Target, a DUF305 domain-containing protein from Pseudomonas sp.: MTGHSMPAGGMNHGGDMKAMMKGMNDKMAGMTMTGNHDVDFAQMMRIHHQGAIDMAEMELKNGKDASMRKMAQEVIKAQKKEIATIDRFLAKNGVSTKGS

Starting antibody Fv: VH: QVQLKESGPDLVQPSQTLSLTCTVSGFDVDYYGVHWVRQPPGKGLEWVGTLYVDDYIDYNSALKSRLSISRDTSKNQVFLKLSSLETEDTAMYYCTRMDGTTPSEKRLDYWGQGTSVTVSS VL: DIQMTQTTSSLSASLGDRVTFSCRASQDIKKYLNWYQQKPDGTVKLLIFYTSKLESGVPSRFSGSGSGTDYSLTIANLEQEDFATYFCQQYYNGLWTFGSGTKLEIK

Folding the sequences together gives this model.
Amino acid sequence: MTGHSMPAGGMNHGGDMKAMMKGMNDKMAGMTMTGNHDVDFAQMMRIHHQGAIDMAEMELKNGKDASMRKMAQEVIKAQKKEIATIDRFLAKNGVSTKGS
Amino acid sequence: QVQLKESGPDLVQPSQTLSLTCTVSGFDVDYYGVHWVRQPPGKGLEWVGTLYVDDYIDYNSALKSRLSISRDTSKNQVFLKLSSLETEDTAMYYCTRMDGTTPSEKRLDYWGQGTSVTVSS
Amino acid sequence: DIQMTQTTSSLSASLGDRVTFSCRASQDIKKYLNWYQQKPDGTVKLLIFYTSKLESGVPSRFSGSGSGTDYSLTIANLEQEDFATYFCQQYYNGLWTFGSGTKLEIK
């Protein structure tokens, strides 16, 4: 194991989480409504679900409590399944989704 | 760490059903979609089908009537069945993991080494 | 259905050369395009995703570009390990289609 003096900034989860939340909120606020309720719902929910996954990933990276880590794992699994459904619906309706 | 390994018979006869297994490690099939891709000798890659994490399946339309894809999440395995085999089904068969945090960045990031299947009488 | 065309079946080049592979889609695929490398032993590796994003661990001598229907993969300063077959692949609208591949051979 080398004793490198590399920056160890990965434990600043308070600032990282706040930035993640702002990013999610900005994407939702910037979303253009199509007037199709189902499409608008799917697009909004996809942004929300990806934010939940990102937050849970941060818990798995930095968190130590077994029950919270377990919850994070289940959040990721459930949200990925719903995103798969959302993405197929959006593709079927001719809605392209852009990279985050 | 992330690994996919295809297994099954290397020689089968026409009209029989091909059964292949993709055994994965280093990730959970509950979290990532898995694709089957094949390559006939001397030819390019051909997408066969996709099993999504919500159990939805997409099939190559040319193969759909003969094709079944399924999984066993407790064994971390994905299965391919191709019925009514023809000599043109001779190919290397790969399973591969689908990843991407956004729809625009979906990609097949880890591939098995492939398993060779010959359909011959 | 979306067809992917790689009209050149093989290219010849020398170590240190720069080569460019072309890929054309039958319709606009909105940059939903990936590039894969297949070694002679059959192993397949992802190189580039979403037209131009480099997969982790892939050398920076690989780059991708394009838009609409026309896409390219470029390898600068060819090395021995780069002599392989290269496939483009589109995934627009949930369809997954590979090009026929272009084999890079040593001159």
């Amino acid at each position: 194991m080398t004793g490198h003096s590399m920056p160890a900034g990965g434990m600043n989860h308070g600032g990282d989480m706040k930035a993640m939340m702002k990013g999610m909120n900005d994407k939702m606020a910037g979303m253009t409504m199509t007037g199709n309720h189902d499409v608008d719902f799917a697009q909004m929910m996809r942004i929300h679900h990806q934010g939940a996954i990102d937050m849970a990933e941060m818990e798995l990276k930095n968190g130590k409590d077994a029950s919270m880590r377990k919850m994070a794992q289940e959040v990721i699994k459930a949200q990925k399944k719903e995103i798969a459904t959302i993405d197929r619906f959006l593709a079927k309706n001719g809605v392209s989704t852009k990279g985050s | 760490q992330v690994q996919l390994k295809e297994s099954g018979p290397d020689l089968v006869q026409p009209s029989q059903t091909l059964s292949l297994t993709c055994t994965v490690s280093g990730f959970d099939v509950d979290y990532y979609g898995v694709h089957w891709v094949r390559q006939p000798p001397g030819k390019g890659l051909e997408w066969v089908g996709t099993l999504y994490v919500d159990d939805y399946i997409d099939y190559n339309s040319a193969l759909k009537s003969r094709l079944s894809i399924s999984r066993d999440t407790s064994k971390n395995q994905v299965f391919l069945k191709l019925s009514s085999l023809e000599t043109e089904d001779t190919a290397m068969y790969y399973c591969t993991r689908m990843d991407g945090t956004t729809p625009s960045e979906k990609r097949l990031d880890y591939w098995g080494q492939g398993t060779s299947v010959t359909v011959s009488s | 259905d979306i067809q992917m065309t790689q009209t050149t079946s093989s290219l010849s080049a020398s170590l240190g050369d720069r080569v460019t592979f072309s890929c054309r889609a039958s319709q606009d695929i909105k940059k939903y395009l990936n590039w894969y490398q297949q070694k002679p032993d059959g192993t397949v590796k992802l190189l580039i995703f979403y037209t131009s994003k480099l997969e982790s661990g892939v050398p920076s001598r690989f780059s991708g570009s394009g838009s609409g229907t026309d896409y390219s993969l470029t390898i600068a300063n060819l090395e021995q390990e780069d002599f392989a077959t290269y496939f483009c692949q589109q995934y627009y609208n949930g369809l997954w289609t590979f090009g026929s591949g272009t084999k890079l051979e040593i001159k």

The site is mainly helical, including Arg46 to Asp54 and Gln73 to Val95. Binder residues carry H: (heavy) or L: (light), target residues have no prefix, and numbering is sequential along each chain. Initially, CDR-H1 lies against Lys77, CDR-H2 against Lys81 and Arg88, and CDR-H3 near Arg46 and Asp87. All structures and binding effects here are computed estimates, not measurements.

## Design 1

H:Thr102 rests against Ser100, and L:Tyr32 grazes Ser96 and Thr97. Is H:T102W + L:Y32R positive, negative or null for affinity?

Prediction: Negative, most likely. The variant cannot be placed reliably, so contacts offer no explanation. The starting Fv remains the working design.

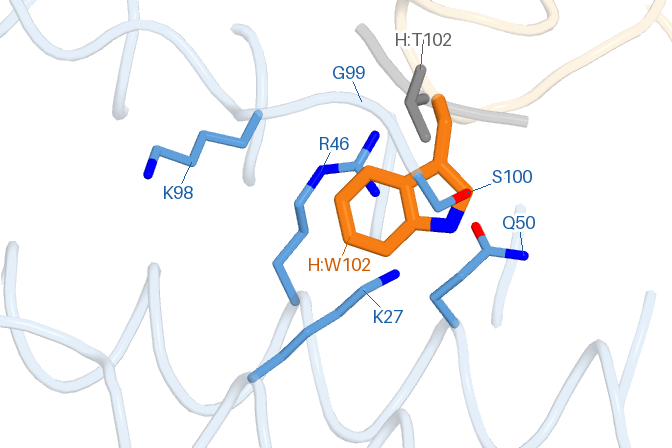
H:T102W near Arg46 and Ser100, with the old side chain gray, the new one orange and target residues blue. The close-ups each come from a single predicted structure, whose polar contacts are dashed; the discussion ignores those that don't recur across predictions.

## Design 2

H:Asp30 forms a salt bridge with Lys77, H:Val53 meets Lys81, and H:Ser104 brushes Thr97. Does H:D30L + H:V53I + H:S104R make a worse binder than the working design?

Prediction: Yes, it binds worse and is discarded. No dependable pose emerges, though leucine's inability to pair with a positive charge may contribute.

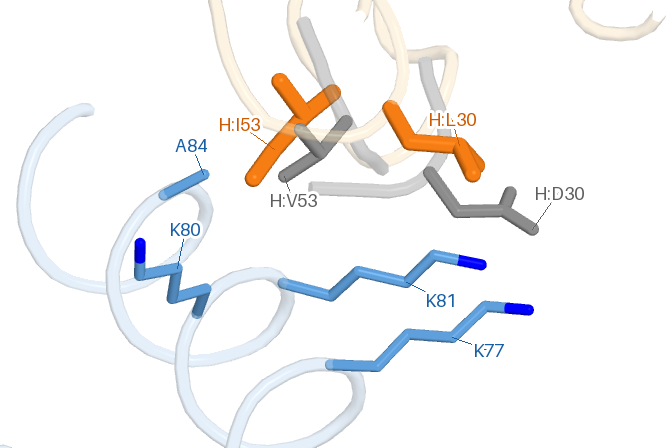
H:V53I and H:D30L near Lys77 and Lys81.

## Design 3

H:Thr101 skims Arg46 and Gln50, H:Pro103 touches Arg46, Asp87 and Thr97, and L:Tyr92 has no stable contact. What is the expected effect of H:T101Y + H:P103Y + L:Y92F?

Prediction: Greatly enhanced binding, making this the working design. In a shifted pose, H:Tyr101 contacts Met24, Lys27, Ile47 and Gln50 and hydrogen-bonds to Arg46 and the Gly51 backbone. H:Tyr103 covers Asp87, Leu90, Ala91 and Val95, while L:Phe92 meets Val95 and Ser96. Together, the rings probably bury enough surface to outweigh losing the Lys77 salt bridge.

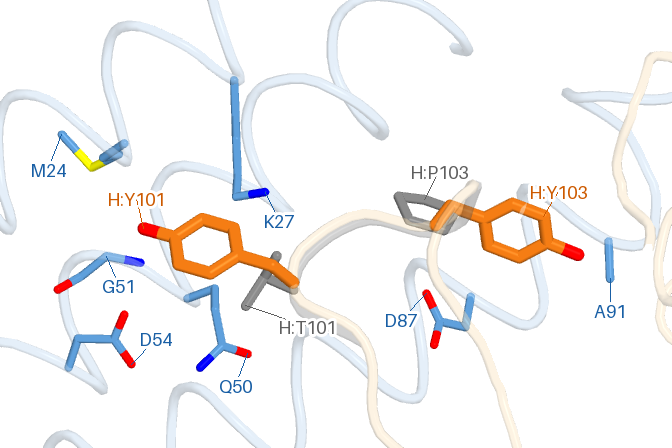
H:T101Y and H:P103Y near Met24, Gln50 and Asp87, with the old binder laid onto the new pose.

## Design 4

H:Tyr56 lies against Arg88, and H:Tyr101 spans Met24, Lys27, Ile47 and Gln50. Does the binder attach better after H:Y56D + H:Y101L?

Prediction: No, it attaches far less well, and both tyrosines stay. The pose is uncertain, but removing two broad rings plausibly costs packing.

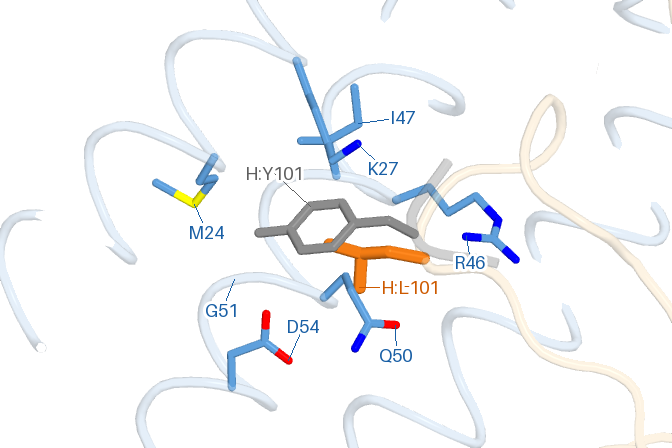
H:Y101L near Met24, Ile47 and Gln50, with the variant laid onto the earlier pose.

## Design 5

L:Lys30 grazes Val95 and Lys98, and L:Tyr32 leans on Val95. Does binding drop with L:K30S + L:Y32R?

Prediction: No, it climbs, and both changes are kept. Both new residues touch Ser96, and L:Arg32 hydrogen-bonds to the Ser96 and Thr97 backbone. The Lys77 salt bridge returns, although H:Tyr101 leaves Met24, Lys27 and Ile47. The added polar bonds may explain the gain, but L:Y32R also appeared in unsuccessful Design 1, so context seems to matter.

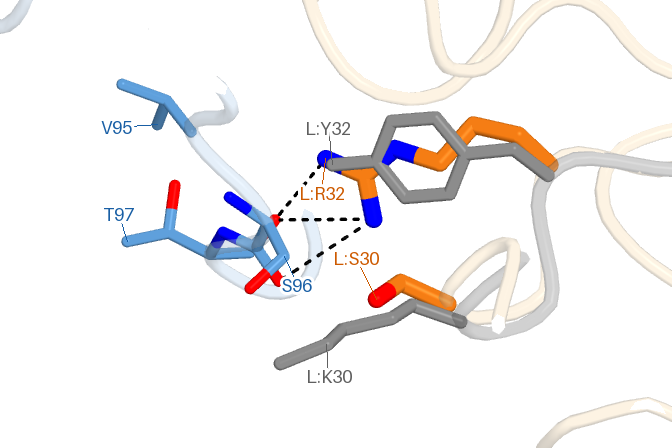
L:Y32R and L:K30S beside Val95, Ser96 and Thr97, with the old binder laid onto the new pose.

## Design 6

H:Asp30 pairs with Lys77, H:Tyr101 now hydrogen-bonds to Asp54, and H:Thr102 brushes Arg46 and Ser100. What verdict would you give H:D30P + H:Y101F + H:T102K?

Prediction: Strongly unfavourable; binding goes down and the changes are dropped. No trustworthy pose is found. Losing both a charge pair and the tyrosine hydroxyl could be responsible.

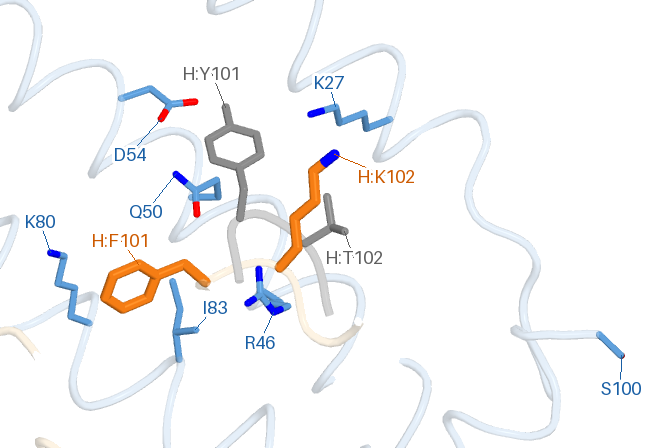
H:Y101F and H:T102K near Arg46, Gln50 and Asp54.

## Design 7

H:Gly33 has no lasting contact, H:Thr102 skims Arg46 and Ser100, and L:Tyr50 grazes Lys98. Is H:G33N + H:T102W + L:Y50H positive, negative or null for affinity?

Prediction: Positive, most likely, and all three carry forward. H:Trp102 reaches Gly3, Met24, Lys27 and Ile47, H:Asn33 just meets Ala84, and L:His50 makes no consistent contact. Some CDR-H3 hydrogen bonds to the target backbone disappear. The large indole probably suits this partly hydrophobic patch. Design 1 also had it, but without the neighbouring tyrosines that may position it.

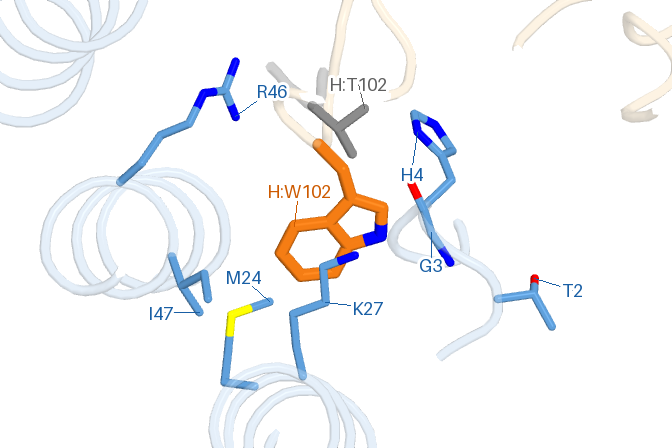
H:T102W among Gly3, Met24, Lys27 and Ile47.

## Design 8

H:Tyr101 contacts His4, Ser5, Met24, Gln50 and Asp54, H:Trp102 covers the Met24 patch, and H:Tyr103 meets Arg46, Asp87, Leu90 and the Ala91 backbone. Does H:Y101Q + H:W102Q + H:Y103M make a worse binder?

Prediction: Yes, it binds much worse, so the rings stay. H:Gln101 keeps only Gln50 and its backbone bond to Arg46. H:Gln102 merely brushes Arg46, and H:Met103 touches Ala91 without hydrogen-bonding. Flexible chains apparently cannot cover the same surface.

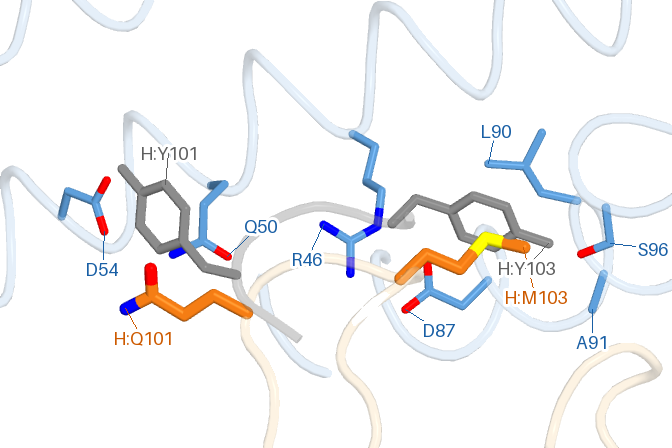
H:Y101Q and H:Y103M near Gln50, Asp54 and Leu90.

## Design 9

H:Trp102 lies over Gly3, Met24, Lys27 and Ile47, and L:Phe92 touches Gly94. What is the expected effect of reverting them with H:W102T + L:F92Y?

Prediction: Diminished binding; neither reversion is kept. H:Thr102 only grazes Arg46 and Ser100, and L:Tyr92 sits loosely by Gly94 to Ser96. Lost packing is the likely cause, which a new H:Lys106 salt bridge with Asp87 does not offset.

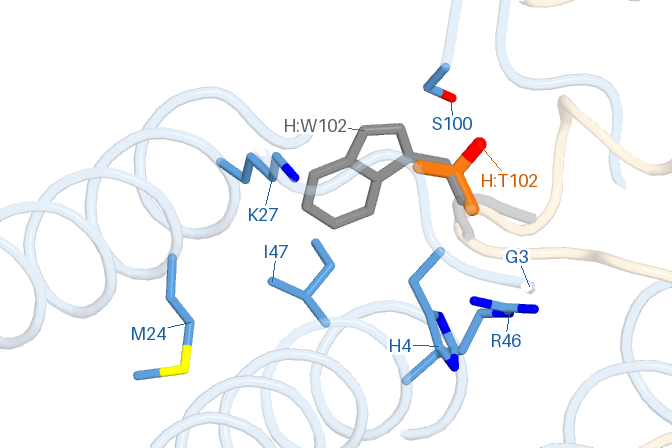
H:W102T near Met24, Arg46 and Ile47.

## Design 10

H:Tyr56 contacts Arg88, H:Tyr101 bonds to Asp54, and H:Trp102 covers the Met24 patch. Does the binder attach better after H:Y56L + H:Y101F + H:W102A?

Prediction: No, it attaches far less well and is set aside. The pose moves. H:Leu56 still meets Arg88, but H:Phe101 trades Asp54 for contacts including Lys27 and Ile47, and H:Ala102 reaches only Ile47. The missing hydroxyl and indole probably both matter.

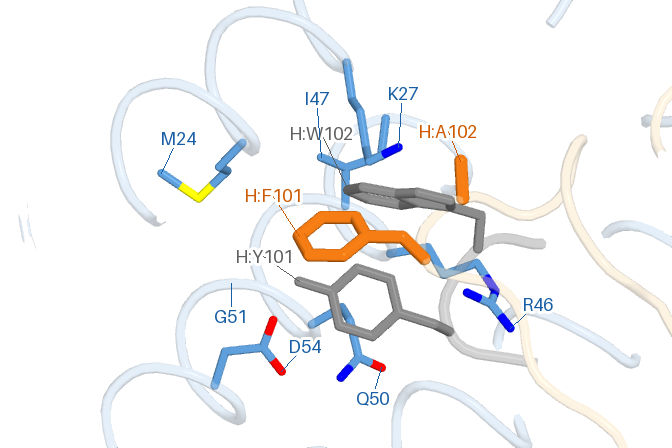
H:Y101F and H:W102A near Lys27, Ile47 and Asp54.

## Design 11

H:Tyr31 lies along Ile76, Lys77 and Lys80, H:Tyr52 meets Ala84 and Arg88, and H:Tyr101 bonds to Asp54. Does binding drop with H:Y31K + H:Y52W + H:Y101F?

Prediction: Yes, it drops sharply, and nothing is kept. As the pose shifts, H:Trp52 adds Asp87, but H:Lys31 retains only Lys80, H:Phe101 again loses Asp54, and the Lys77 salt bridge breaks. Another lysine probably suits this positive stretch poorly.

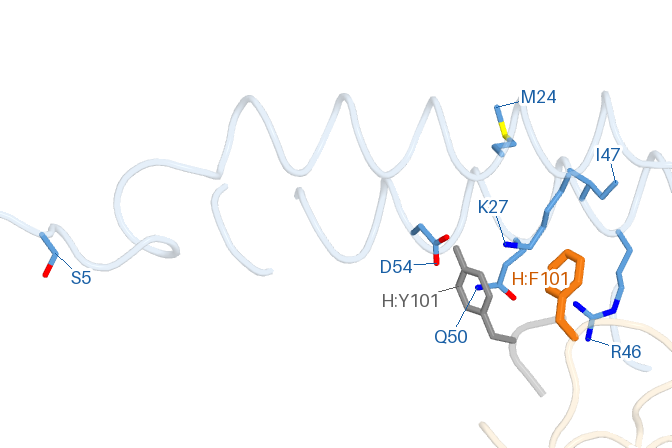
H:Y101F near Lys27, Gln50 and Asp54.

## Design 12

H:Tyr101 reaches His4, Ser5, Met24, Gln50 and Asp54, and L:Phe92 touches Gly94. What verdict would you give H:Y101T + L:F92Y?

Prediction: Strongly unfavourable; binding goes down and the working design stands. H:Thr101 holds only Arg46 and Gln50, while L:Tyr92 scarcely meets Gly94. Threonine has a hydroxyl but seems too short to deliver it to Asp54.

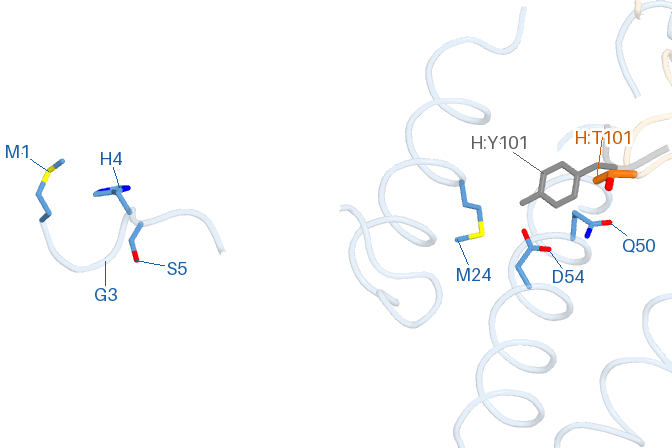
H:Y101T near His4, Gln50 and Asp54.

## Design 13

H:Tyr31 contacts Ile76, Lys77 and Lys80, H:Tyr101 bonds to Asp54, and H:Trp102 covers the Met24 patch. Is H:Y31Q + H:Y101S + H:W102F positive, negative or null for affinity?

Prediction: Very negative, most likely, so it is discarded. H:Gln31 keeps just a backbone bond to Lys80, H:Ser101 just Arg46 and Gln50, and H:Phe102 just Lys27. Each smaller side chain presumably leaves surface uncovered.

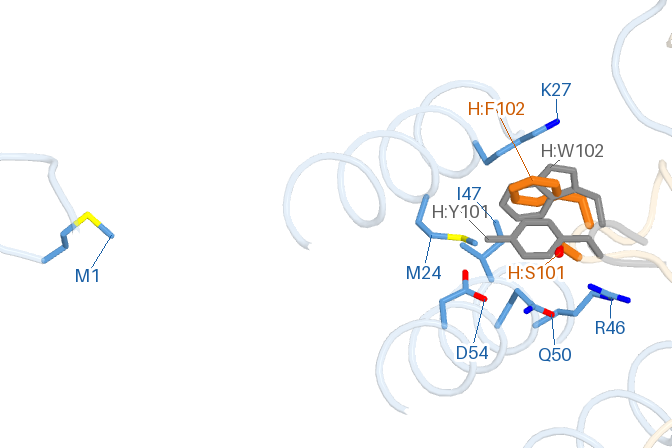
H:Y101S and H:W102F near Met24, Lys27 and Gln50.

## Design 14

H:Tyr52 meets Ala84 and Arg88, H:Tyr101 bonds to Asp54, and H:Tyr103 touches Arg46, Asp87, Leu90 and Ala91. Does H:Y52W + H:Y101L + H:Y103H make a worse binder?

Prediction: Yes, it binds worse and is not adopted. H:Leu101 loses Ser5, Met24 and Asp54. However, H:Trp52 adds Asp87, and H:His103 keeps its neighbours while hydrogen-bonding to Asp87 and, backbone to backbone, Ser100. These gains may explain why the penalty is milder than in other designs replacing H:Tyr101.

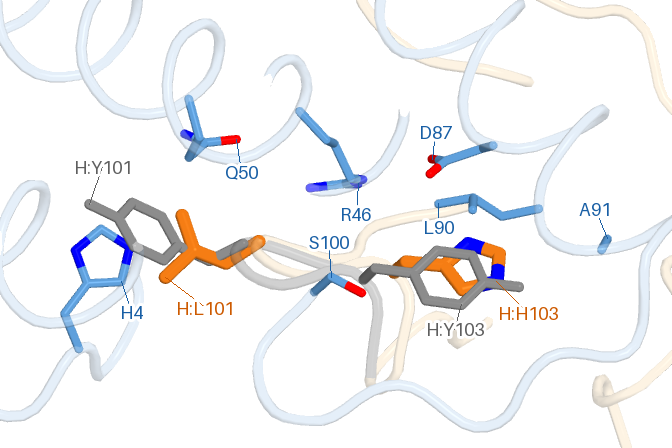
H:Y103H and H:Y101L near Gln50, Asp87 and Ser100.

## Design 15

H:Tyr31 lies along Ile76, Lys77 and Lys80, while H:Tyr103 touches Arg46, Asp87 and Leu90 and bonds to the Ala91 backbone. What is the expected effect of H:Y31R + H:Y103L?

Prediction: Greatly diminished binding; both tyrosines stay. H:Arg31 gains a bond to the Gln73 backbone but leaves Lys77. H:Leu103 picks up Thr97 but loses Arg46 and the Ala91 bond. Positive charge near the lysines and the loss of a polar ring are plausible causes.

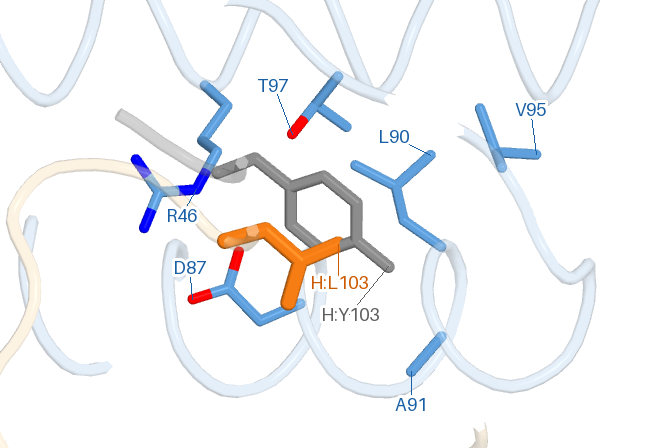
H:Y103L near Arg46, Leu90 and Ala91.

## Design 16

H:Asp30 pairs with Lys77, H:Tyr31 rests beside it, and H:Val53 touches Lys80 and Lys81. Does the binder attach better after H:D30R + H:Y31V + H:V53G?

Prediction: No, it attaches far less well and is dropped. Its placement is unreliable, but arginine could repel Lys77 while the smaller residues give up packing.

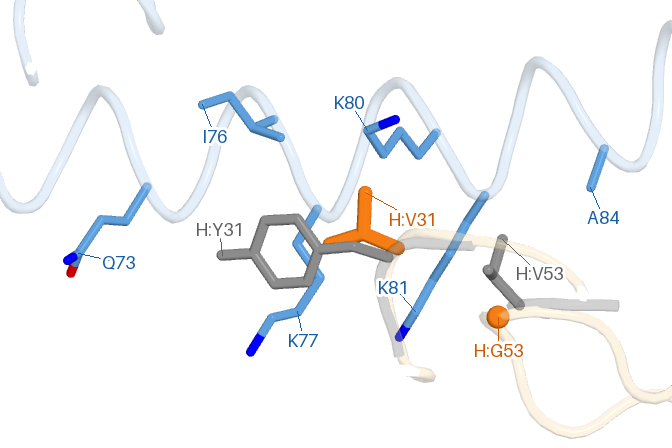
H:Y31V and H:V53G near Lys77, Lys80 and Lys81, with the variant laid onto the earlier pose.

## Design 17

H:Gly100 and H:Tyr101 both bond to Arg46 through their backbones, and the tyrosine extends to Asp54. Does binding drop with H:G100D + H:Y101A?

Prediction: Yes, it drops steeply, and neither change is kept. Both backbone bonds survive, but H:Ala101 loses every other contact and H:Asp100 sits near Asp87. Lost packing and like-charge repulsion probably combine.

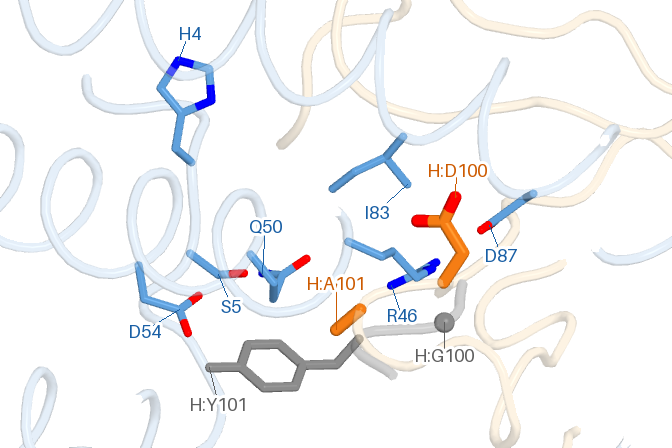
H:Y101A and H:G100D near Arg46, Asp54 and Asp87.

## What this target wants

The best overall is Design 7, which includes the changes from Designs 3 and 5: VH: QVQLKESGPDLVQPSQTLSLTCTVSGFDVDYYNVHWVRQPPGKGLEWVGTLYVDDYIDYNSALKSRLSISRDTSKNQVFLKLSSLETEDTAMYYCTRMDGYWYSEKRLDYWGQGTSVTVSS VL: DIQMTQTTSSLSASLGDRVTFSCRASQDISKRLNWYQQKPDGTVKLLIFHTSKLESGVPSRFSGSGSGTDYSLTIANLEQEDFATYFCQQYFNGLWTFGSGTKLEIK

It is predicted to bind far better than the start, with moderate confidence in the modelled interface.

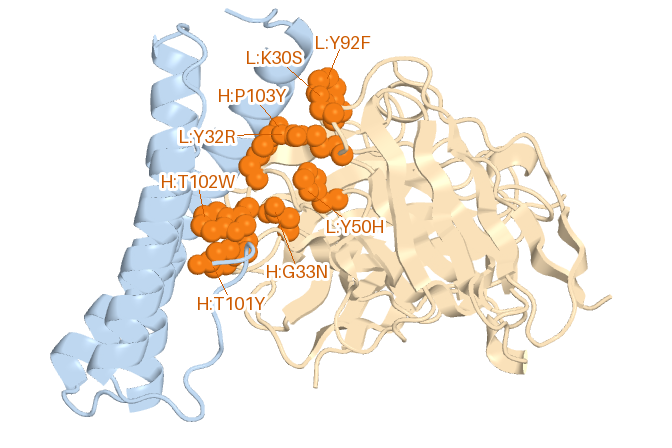
The final complex, with the target pale blue, the binder pale orange and side chains that differ from the start as orange spheres.

Because changes always came in groups, each position's role is inferred. The predictions chiefly favor an aromatic CDR-H3: H:Tyr101 to cover Gln50 and reach Asp54 with its hydroxyl, H:Trp102 for Met24 and Ile47, and a polar ring such as H:Tyr103 beside Asp87 and Leu90.

Along the positive stretch from Lys77 to Arg88, they favor acidic H:Asp30 and H:Asp54 for salt bridges, with H:Tyr31, H:Tyr52, H:Val53 and H:Tyr56 supplying packing. On the light chain, they favor L:Phe92 against Gly94 and, more tentatively, L:Ser30 with L:Arg32, whose contacts are not evident in the final model.

They disfavor shrinking the CDR-H3 rings, removing the H:Tyr101 hydroxyl, placing positive charge at H:30 or H:31, and putting an acid at H:100 beside Asp87.